Researcher: The target is ankyrin repeat and SOCS box protein 12-like isoform X3 from Adelges cooleyi, possibly just one domain of it: MLCNYAEQLEDSICGMSSEVEEICAAASSNGHLECLKYLHENGCPWNETTTLNAVSYGHLECLRYAIQNGCPYDTEKVEIALFEMYAEKK

The starting binder is a nanobody: QVQLQESGGGLVQAGGSLRLSCAASGSLSGINIMGWYRQAPGKLRELVAAIPDDLISGYADSVKGRFTISRDNAKNTVYLQMNSLKAEDTAVYYCNADIETPYGENDYWGQGTQVTVSS

The predicted pose of the binder on its target:
Amino acid sequence: MLCNYAEQLEDSICGMSSEVEEICAAASSNGHLECLKYLHENGCPWNETTTLNAVSYGHLECLRYAIQNGCPYDTEKVEIALFEMYAEKK
Amino acid sequence: QVQLQESGGGLVQAGGSLRLSCAASGSLSGINIMGWYRQAPGKLRELVAAIPDDLISGYADSVKGRFTISRDNAKNTVYLQMNSLKAEDTAVYYCNADIETPYGENDYWGQGTQVTVSS
Repeated sequence: MLCNYAEQLEDSICGMSSEVEEICAAASSNGHLECLKYLHENGCPWNETTTLNAVSYGHLECLRYAIQNGCPYDTEKVEIALFEMYAEKK
Repeated sequence: QVQLQESGGGLVQAGGSLRLSCAASGSLSGINIMGWYRQAPGKLRELVAAIPDDLISGYADSVKGRFTISRDNAKNTVYLQMNSLKAEDTAVYYCNADIETPYGENDYWGQGTQVTVSS
């Protein structure tokens, strides 16, 4: 299934935009796991923002995918956000 | 439907160690995150540690550096290694699993295991 972000990736690659990493981060912040997978597996770069967005917006499926597939992250920030997210759920 | 069974609690001297285990059984697909809570007499239940996978975990400030949560996905078991135990760690420790389903999220809790730290 094509995701809403695929067109953005194609446009960004053409322009060699430094903003291309924001596409994966947006998919992550919105909890769109299948889109995040598609983007990463088709060359969308990612950084610590993708990982932090996943946990900060409560999308653990995106968090797991990102860290299992080598997305960089600040361990301390992510661990704090995770604890706060889980504590707030109950 | 998920069932959680804790083990490993007991009486231990201050400075000692215990390892708690929580085995999950039943319909295990969709487990989003597991964790340990504790409740001391007269206090509210508080989160101690949480683990969404085996690479990352979160801890309460009061246990950082002393407790380690870990997960064995092959056995569907979560552990809490508790080192340098203090009297204030005395509580009933509860395992929790948060599961996401098409109908929303559900919490499952174990029955609890008592940890008593004597001075």

How does it sit?

Modeller: All structures and binding effects here are model predictions, so experiments might show otherwise. Numbering is sequential along each chain, with no antibody scheme. The binder covers two helical stretches of the target, L60 to Q68 and V78 to A87. Its CDR1 residue I33 bridges target L60 and Y86, while P52, L55 and I56 in CDR2 together cover L60, I67, V78 and L82. Framework Y37 and L47 lie against target Y86, and CDR3 residues D98 and E105 form salt bridges to target K89. This is our first baseline, meaning the best design so far.

Researcher: Does the binder attach better after Y59L+E105R?

Modeller: No, it is predicted to attach about as before, so the baseline stays. Binder position 59 only grazes target F83 with either side chain. R105 replaces the salt bridge to target K89 with a nearby like charge, apparently at little net cost.

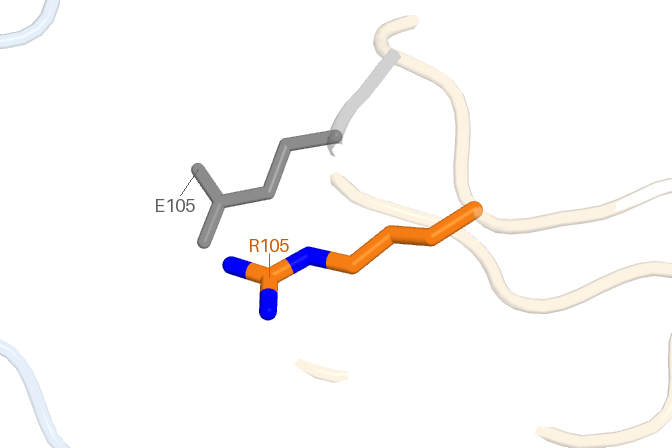
E105R, with the old binder overlaid on the new pose, shows the old side chain in gray and the new in orange; target residues, blue in close-ups, are too distant to appear. Here and below, any dashes link polar atoms that lie close in one sampled model; the discussion ignores those that don't recur across predictions.

Researcher: Is the binder worse than the baseline after E100Y?

Modeller: Yes, it is predicted to bind worse. The CDR3 swap removes a like charge near target E61 and adds a hydrogen bond to K89. However, binder N32 and G35 lose backbone hydrogen bonds to target R64 and Y86, which may outweigh that gain.

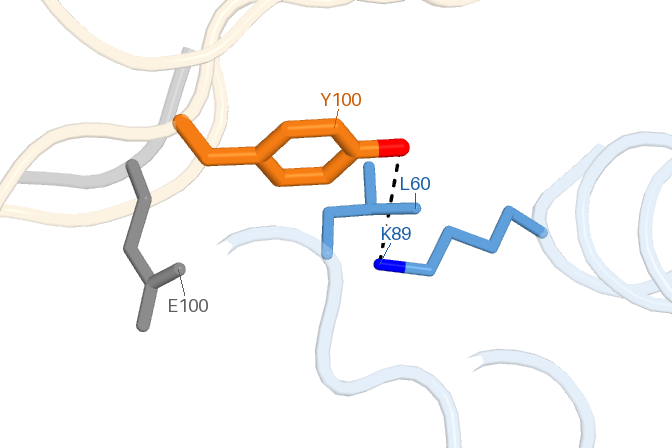
E100Y with target L60 and K89.

Researcher: Is G58F+E105L a weaker or stronger partner?

Modeller: Stronger, the prediction suggests, and it becomes the baseline. G58 in CDR2 hardly reaches the target, whereas phenylalanine rests against E79, L82, F83 and Y86. L105 gives up the salt bridge to target K89 and finds no lasting contact. Covering that largely hydrophobic patch with a ring is the likelier benefit, though the pair does not separate the swaps.

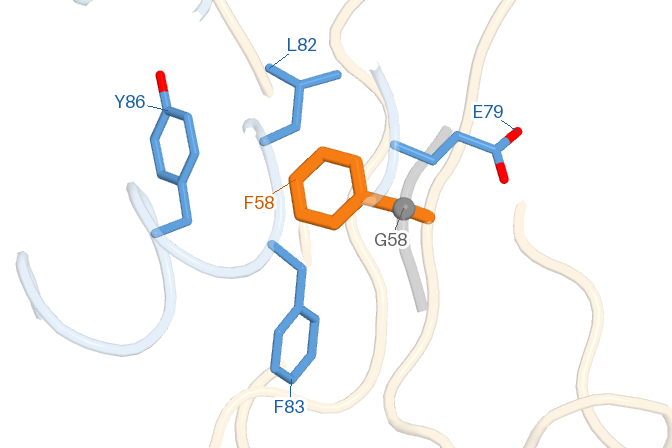
G58F with target E79, L82, F83 and Y86.

Researcher: What does L55I+E100Y do to binding?

Modeller: Predicted binding becomes weaker. Binder residue 55 shifts from target I67 to R64. Y100 reaches target L60 and K89, where the glutamate has no stable partner. Meanwhile binder N32 loses its hydrogen bonds to R64, a possible cost of either swap.

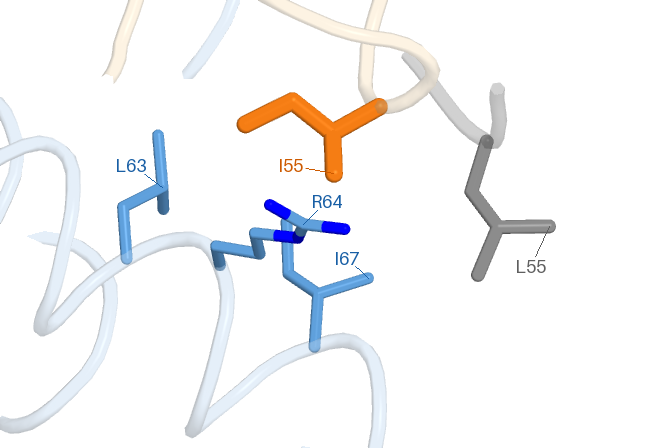
L55I with target L63, R64 and I67.

Researcher: Does I33W+F58M improve attachment?

Modeller: No, the design is predicted to attach far less well. W33 meets target L60 and Y86 as isoleucine does, while M58 keeps L82 and F83 but lets go of E79 and Y86. Losing the flat ring may hurt, as may the bulk of tryptophan.

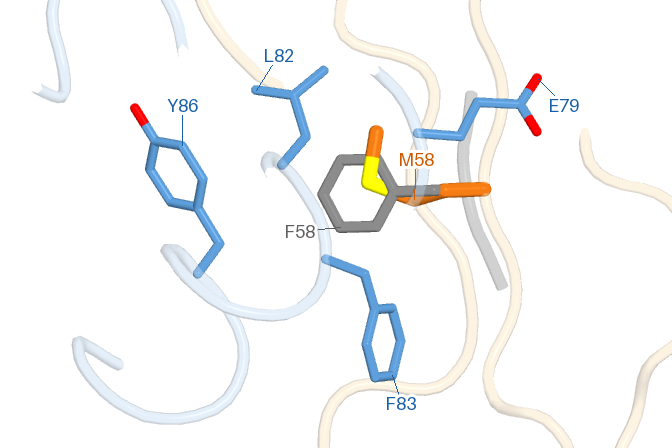
F58M with target E79, L82, F83 and Y86.

Researcher: Is I33L+D107M a worse binder than the baseline?

Modeller: Yes, far worse in the prediction. L33 retains target Y86 but loses L60. In CDR3, D107 forms a salt bridge with target K90, which the uncharged methionine merely brushes. Either loss could contribute.

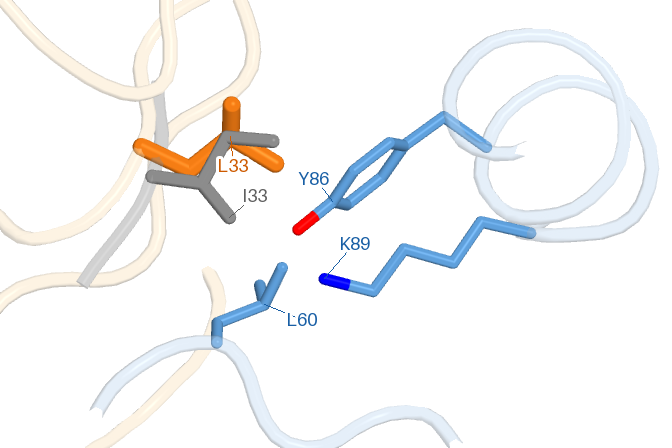
I33L with target L60, Y86 and K89.

Researcher: On this baseline, does E100Y alone make a weaker or stronger partner?

Modeller: Much weaker, as modelled. Tyrosine gives an otherwise idle position a hydrogen bond to target K89, but binder N32 and P52 lose theirs to R64. Every E100Y design disturbs the bonding to R64, suggesting that the ring is accommodated at the other loops' expense.

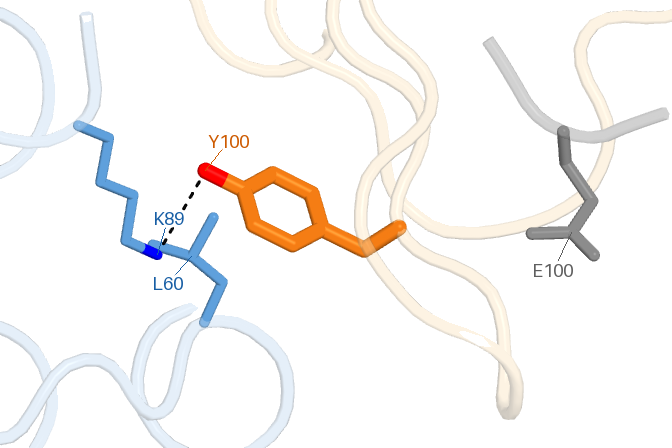
E100Y with target L60 and K89, the old binder overlaid on the new pose.

Researcher: What consequence does P52F have?

Modeller: Predicted binding becomes stronger, and this swap joins the baseline. Proline touches target L60 and makes a backbone hydrogen bond to R64. Phenylalanine lies against L60, L63 and R64, plausibly burying more nonpolar surface. CDR1 also adjusts: G30 takes over from N32 in hydrogen bonding to R64, and I31 settles against target L60 and E61.

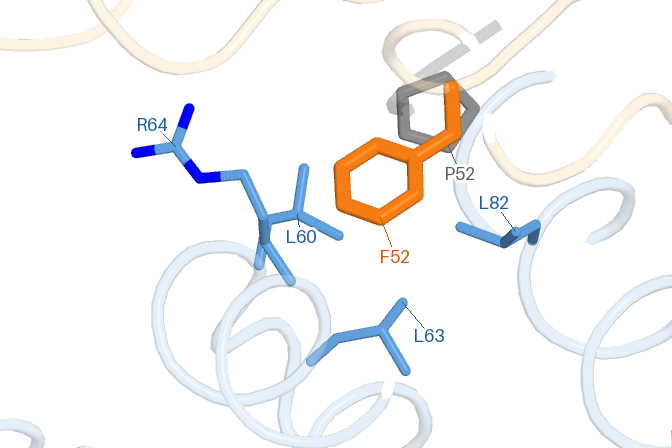
P52F with target L60, L63, R64 and L82.

Researcher: Does the binder attach better after G30Q?

Modeller: No, computed binding is about as before. Glutamine leans on target R64 in place of glycine's backbone hydrogen bond. Binder I31 loses contacts while N32 gains some in the same area, so the changes may cancel.

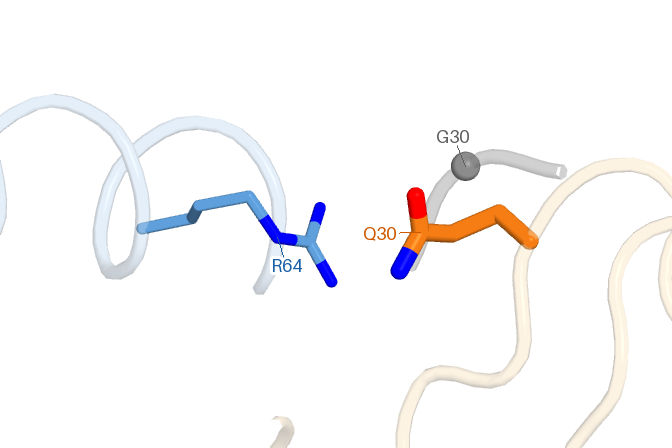
G30Q with target R64.

Researcher: Does I56L make the binder worse?

Modeller: No, it is expected to bind about the same. Leucine keeps target I67 and L82 and adds Y73 and V78. The wider contact brings no evident benefit, so I56 stays.

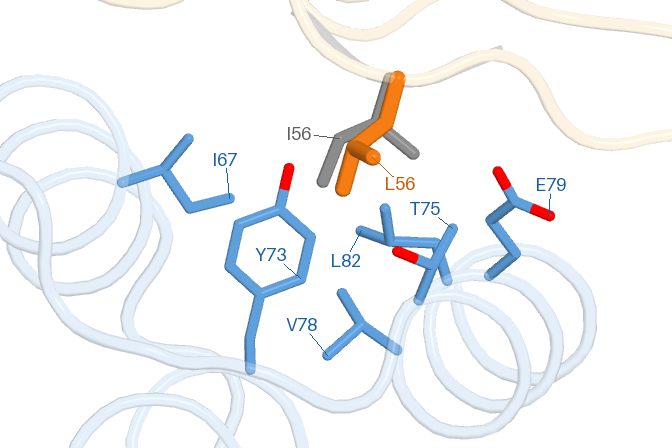
I56L with target I67, Y73, V78 and L82 among its neighbours.

Researcher: Is I33V+S57P weaker or stronger?

Modeller: Apparently neither, going by the prediction. The smaller V33 holds target Y86 but no longer reaches L60. Binder position 57 only skims target E79, whether serine or proline.

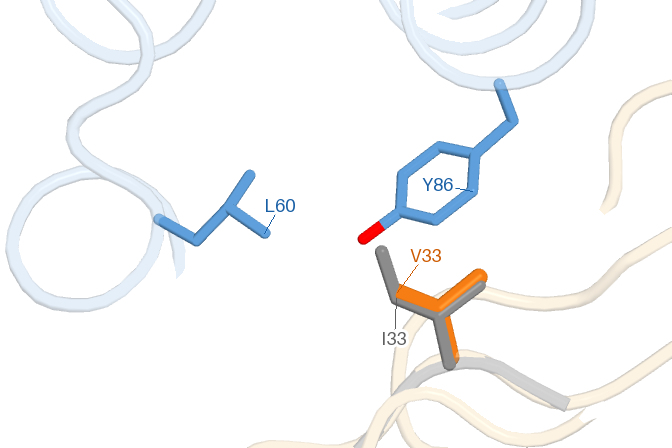
I33V with target L60 and Y86.

Researcher: How does F58L+Y59H affect binding?

Modeller: Modelled binding becomes weaker. L58 keeps target L82 and F83 but loses E79 and Y86, while residue 59 remains at the fringe of F83. The missing ring at 58 is the likelier cause, although both swaps could matter.

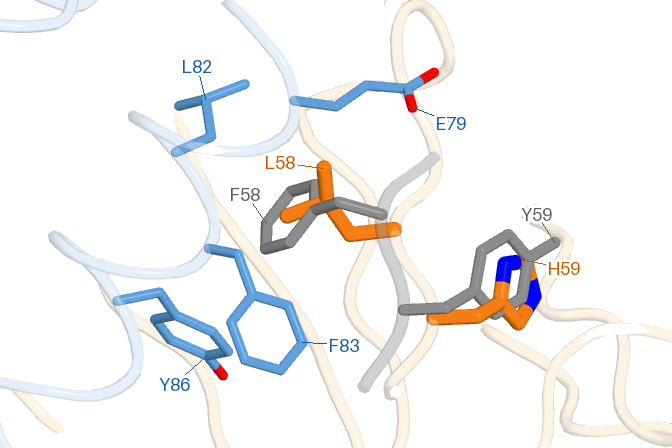
F58L+Y59H with target E79, L82, F83 and Y86.

Researcher: Does I33L by itself improve attachment?

Modeller: No, predicted attachment is about as before. Here leucine preserves both target contacts, L60 and Y86. That casts suspicion on D107M in the earlier pair, though the baseline has since changed.

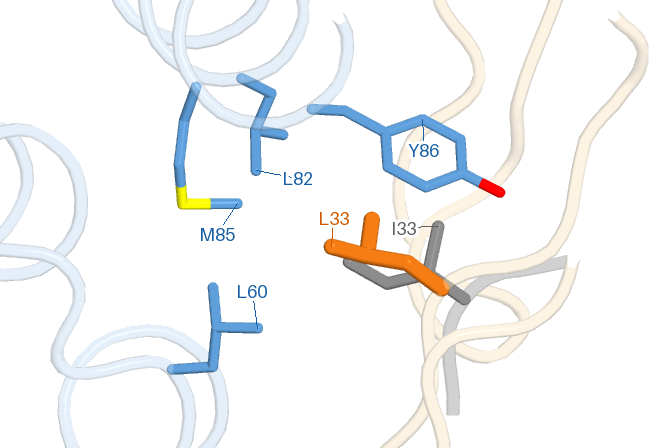
I33L with target L60, L82, M85 and Y86.

Researcher: Is I33L+F52I worse than the baseline?

Modeller: Yes, it is computed to bind worse. L33 loses target L60, and I52 keeps L60 but trades L63 and R64 for L82. Binder G30 and I31 also lose contacts. Since I33L alone is tolerated, removing the ring at 52 is the probable cause.

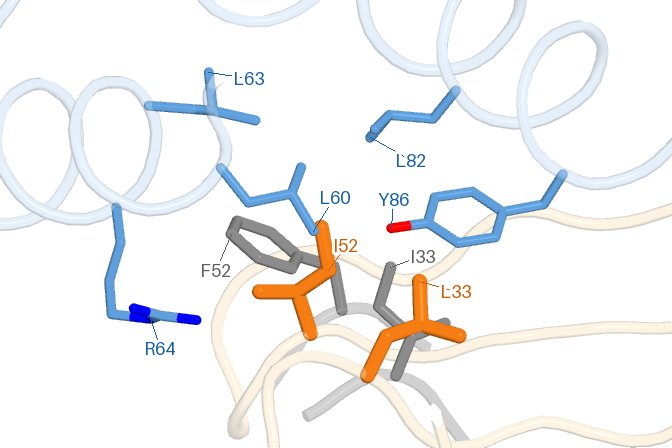
I33L+F52I with target L60, L63, R64, L82 and Y86.

Researcher: Is the I33D design a weaker or stronger partner?

Modeller: Neither, it appears from the prediction. Aspartate leaves target L60, but forms a salt bridge with R64 and a hydrogen bond with Y86 while still lying against it. These polar partners may compensate for the lost hydrophobic contact.

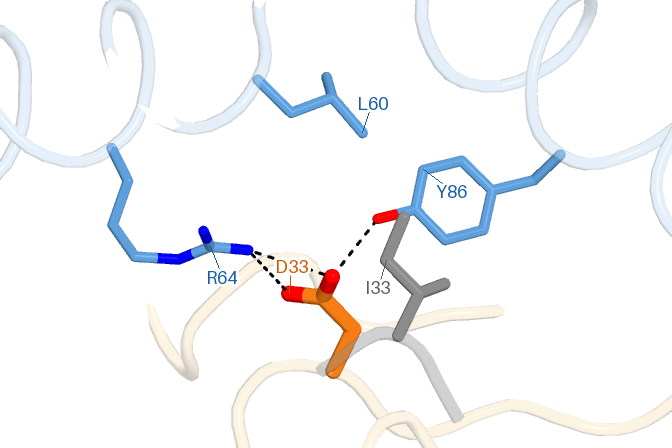
I33D with target L60, R64 and Y86.

Researcher: What is the effect of F58V?

Modeller: Predicted binding weakens. Valine still meets target E79, L82 and F83 but falls short of Y86, and binder G30 loses its hydrogen bond to R64. Methionine and leucine at 58 also miss Y86, suggesting that spanning the whole patch matters.

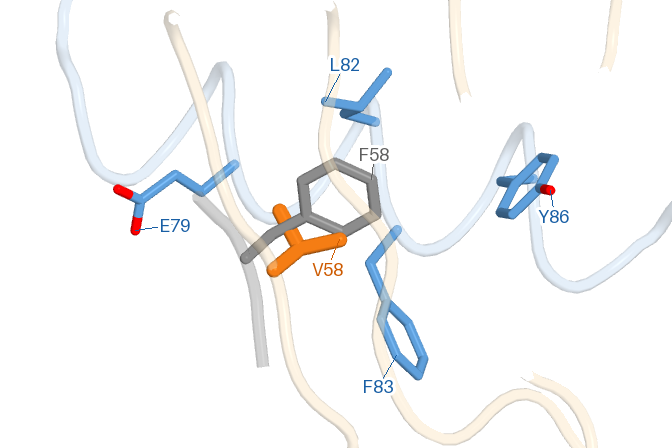
F58V with target E79, L82, F83 and Y86.

Researcher: Does the binder hold on better with L28I?

Modeller: No, it is predicted to hold about as before. Neither side chain at this CDR1 position makes lasting contact with the target, and small gains elsewhere, around target Y86 and K90, make no clear difference.

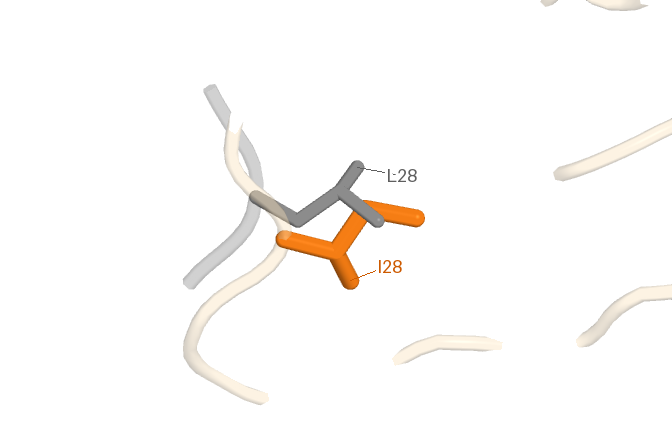
L28I, with no target residue near enough to draw.

Researcher: Is the binder worse after F52T+S57K?

Modeller: Yes, predicted binding is far worse. The small, polar T52 abandons target L60, L63 and R64 and scarcely reaches L82. K57, like serine, only grazes target E79, forming no salt bridge despite the opposite charge. Lost packing at 52 seems the main explanation, though it is not isolated here.

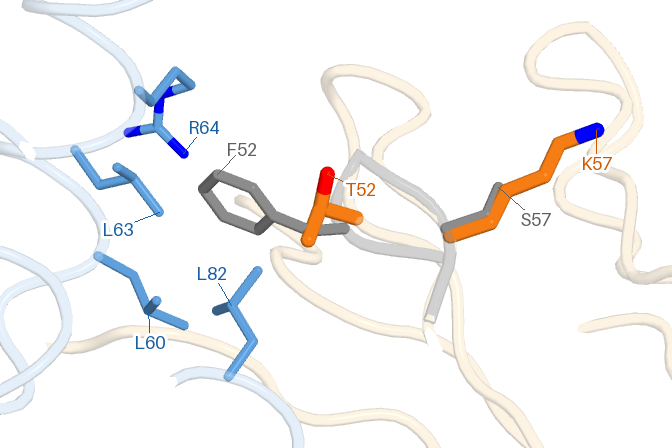
F52T+S57K with target L60, L63, R64 and L82.

Researcher: Is D53Q+D98F a weaker or stronger partner?

Modeller: Apparently neither, as modelled. Q53 rests against target R64 instead of forming a salt bridge. F98 gives up a hydrogen bond to target Y86 and a salt bridge to K90, but lies against Y86 and K89. Packing may offset the lost polar bonds.

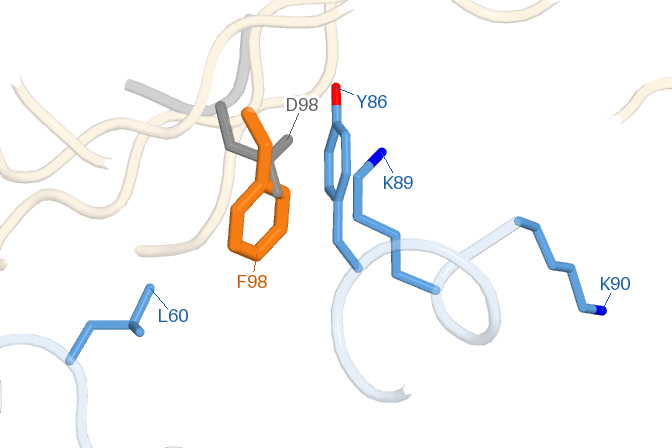
D98F with target L60, Y86, K89 and K90.

Researcher: Which design is best overall?

Modeller: The one carrying P52F+G58F+E105L. It is predicted to bind far better than the start, with a confidently modelled interface: QVQLQESGGGLVQAGGSLRLSCAASGSLSGINIMGWYRQAPGKLRELVAAIFDDLISFYADSVKGRFTISRDNAKNTVYLQMNSLKAEDTAVYYCNADIETPYGLNDYWGQGTQVTVSS

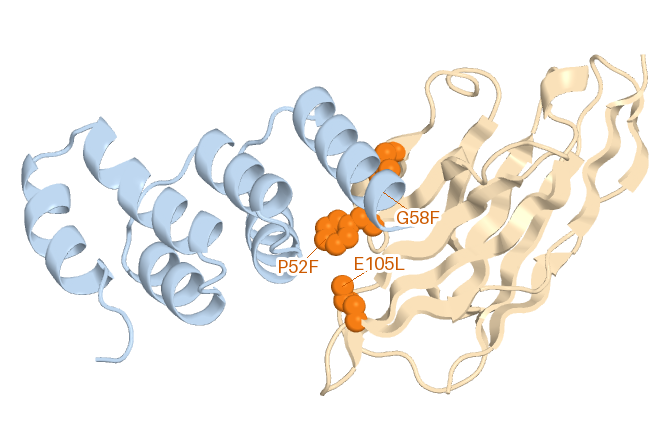
The final complex, with the target pale blue, the binder pale orange and the side chains changed from the start as orange spheres.

Researcher: What does this target want from a binder?

Modeller: The predictions favor phenylalanine at two CDR2 positions: 52, against target L60, L63 and R64, and 58, across E79, L82, F83 and Y86. Around them, aliphatic side chains at binder 47, 55 and 56 cover further hydrophobic surface, and CDR1 contacts L60 and R64. Binder Y37 and W109 meet target K90, and the acidic D107 that pairs with it seems worth keeping.

There is more freedom at binder 33, where leucine, valine and aspartate are tolerated on the final baseline, and at the peripheral positions 28 and 57. The salt bridges from binder 53, 98 and 105 appear replaceable in the combinations tried. The predictions argue against smaller or non-aromatic side chains at 52 and 58, and against tyrosine at 100, whose new contact with target K89 comes with lost hydrogen bonding to R64.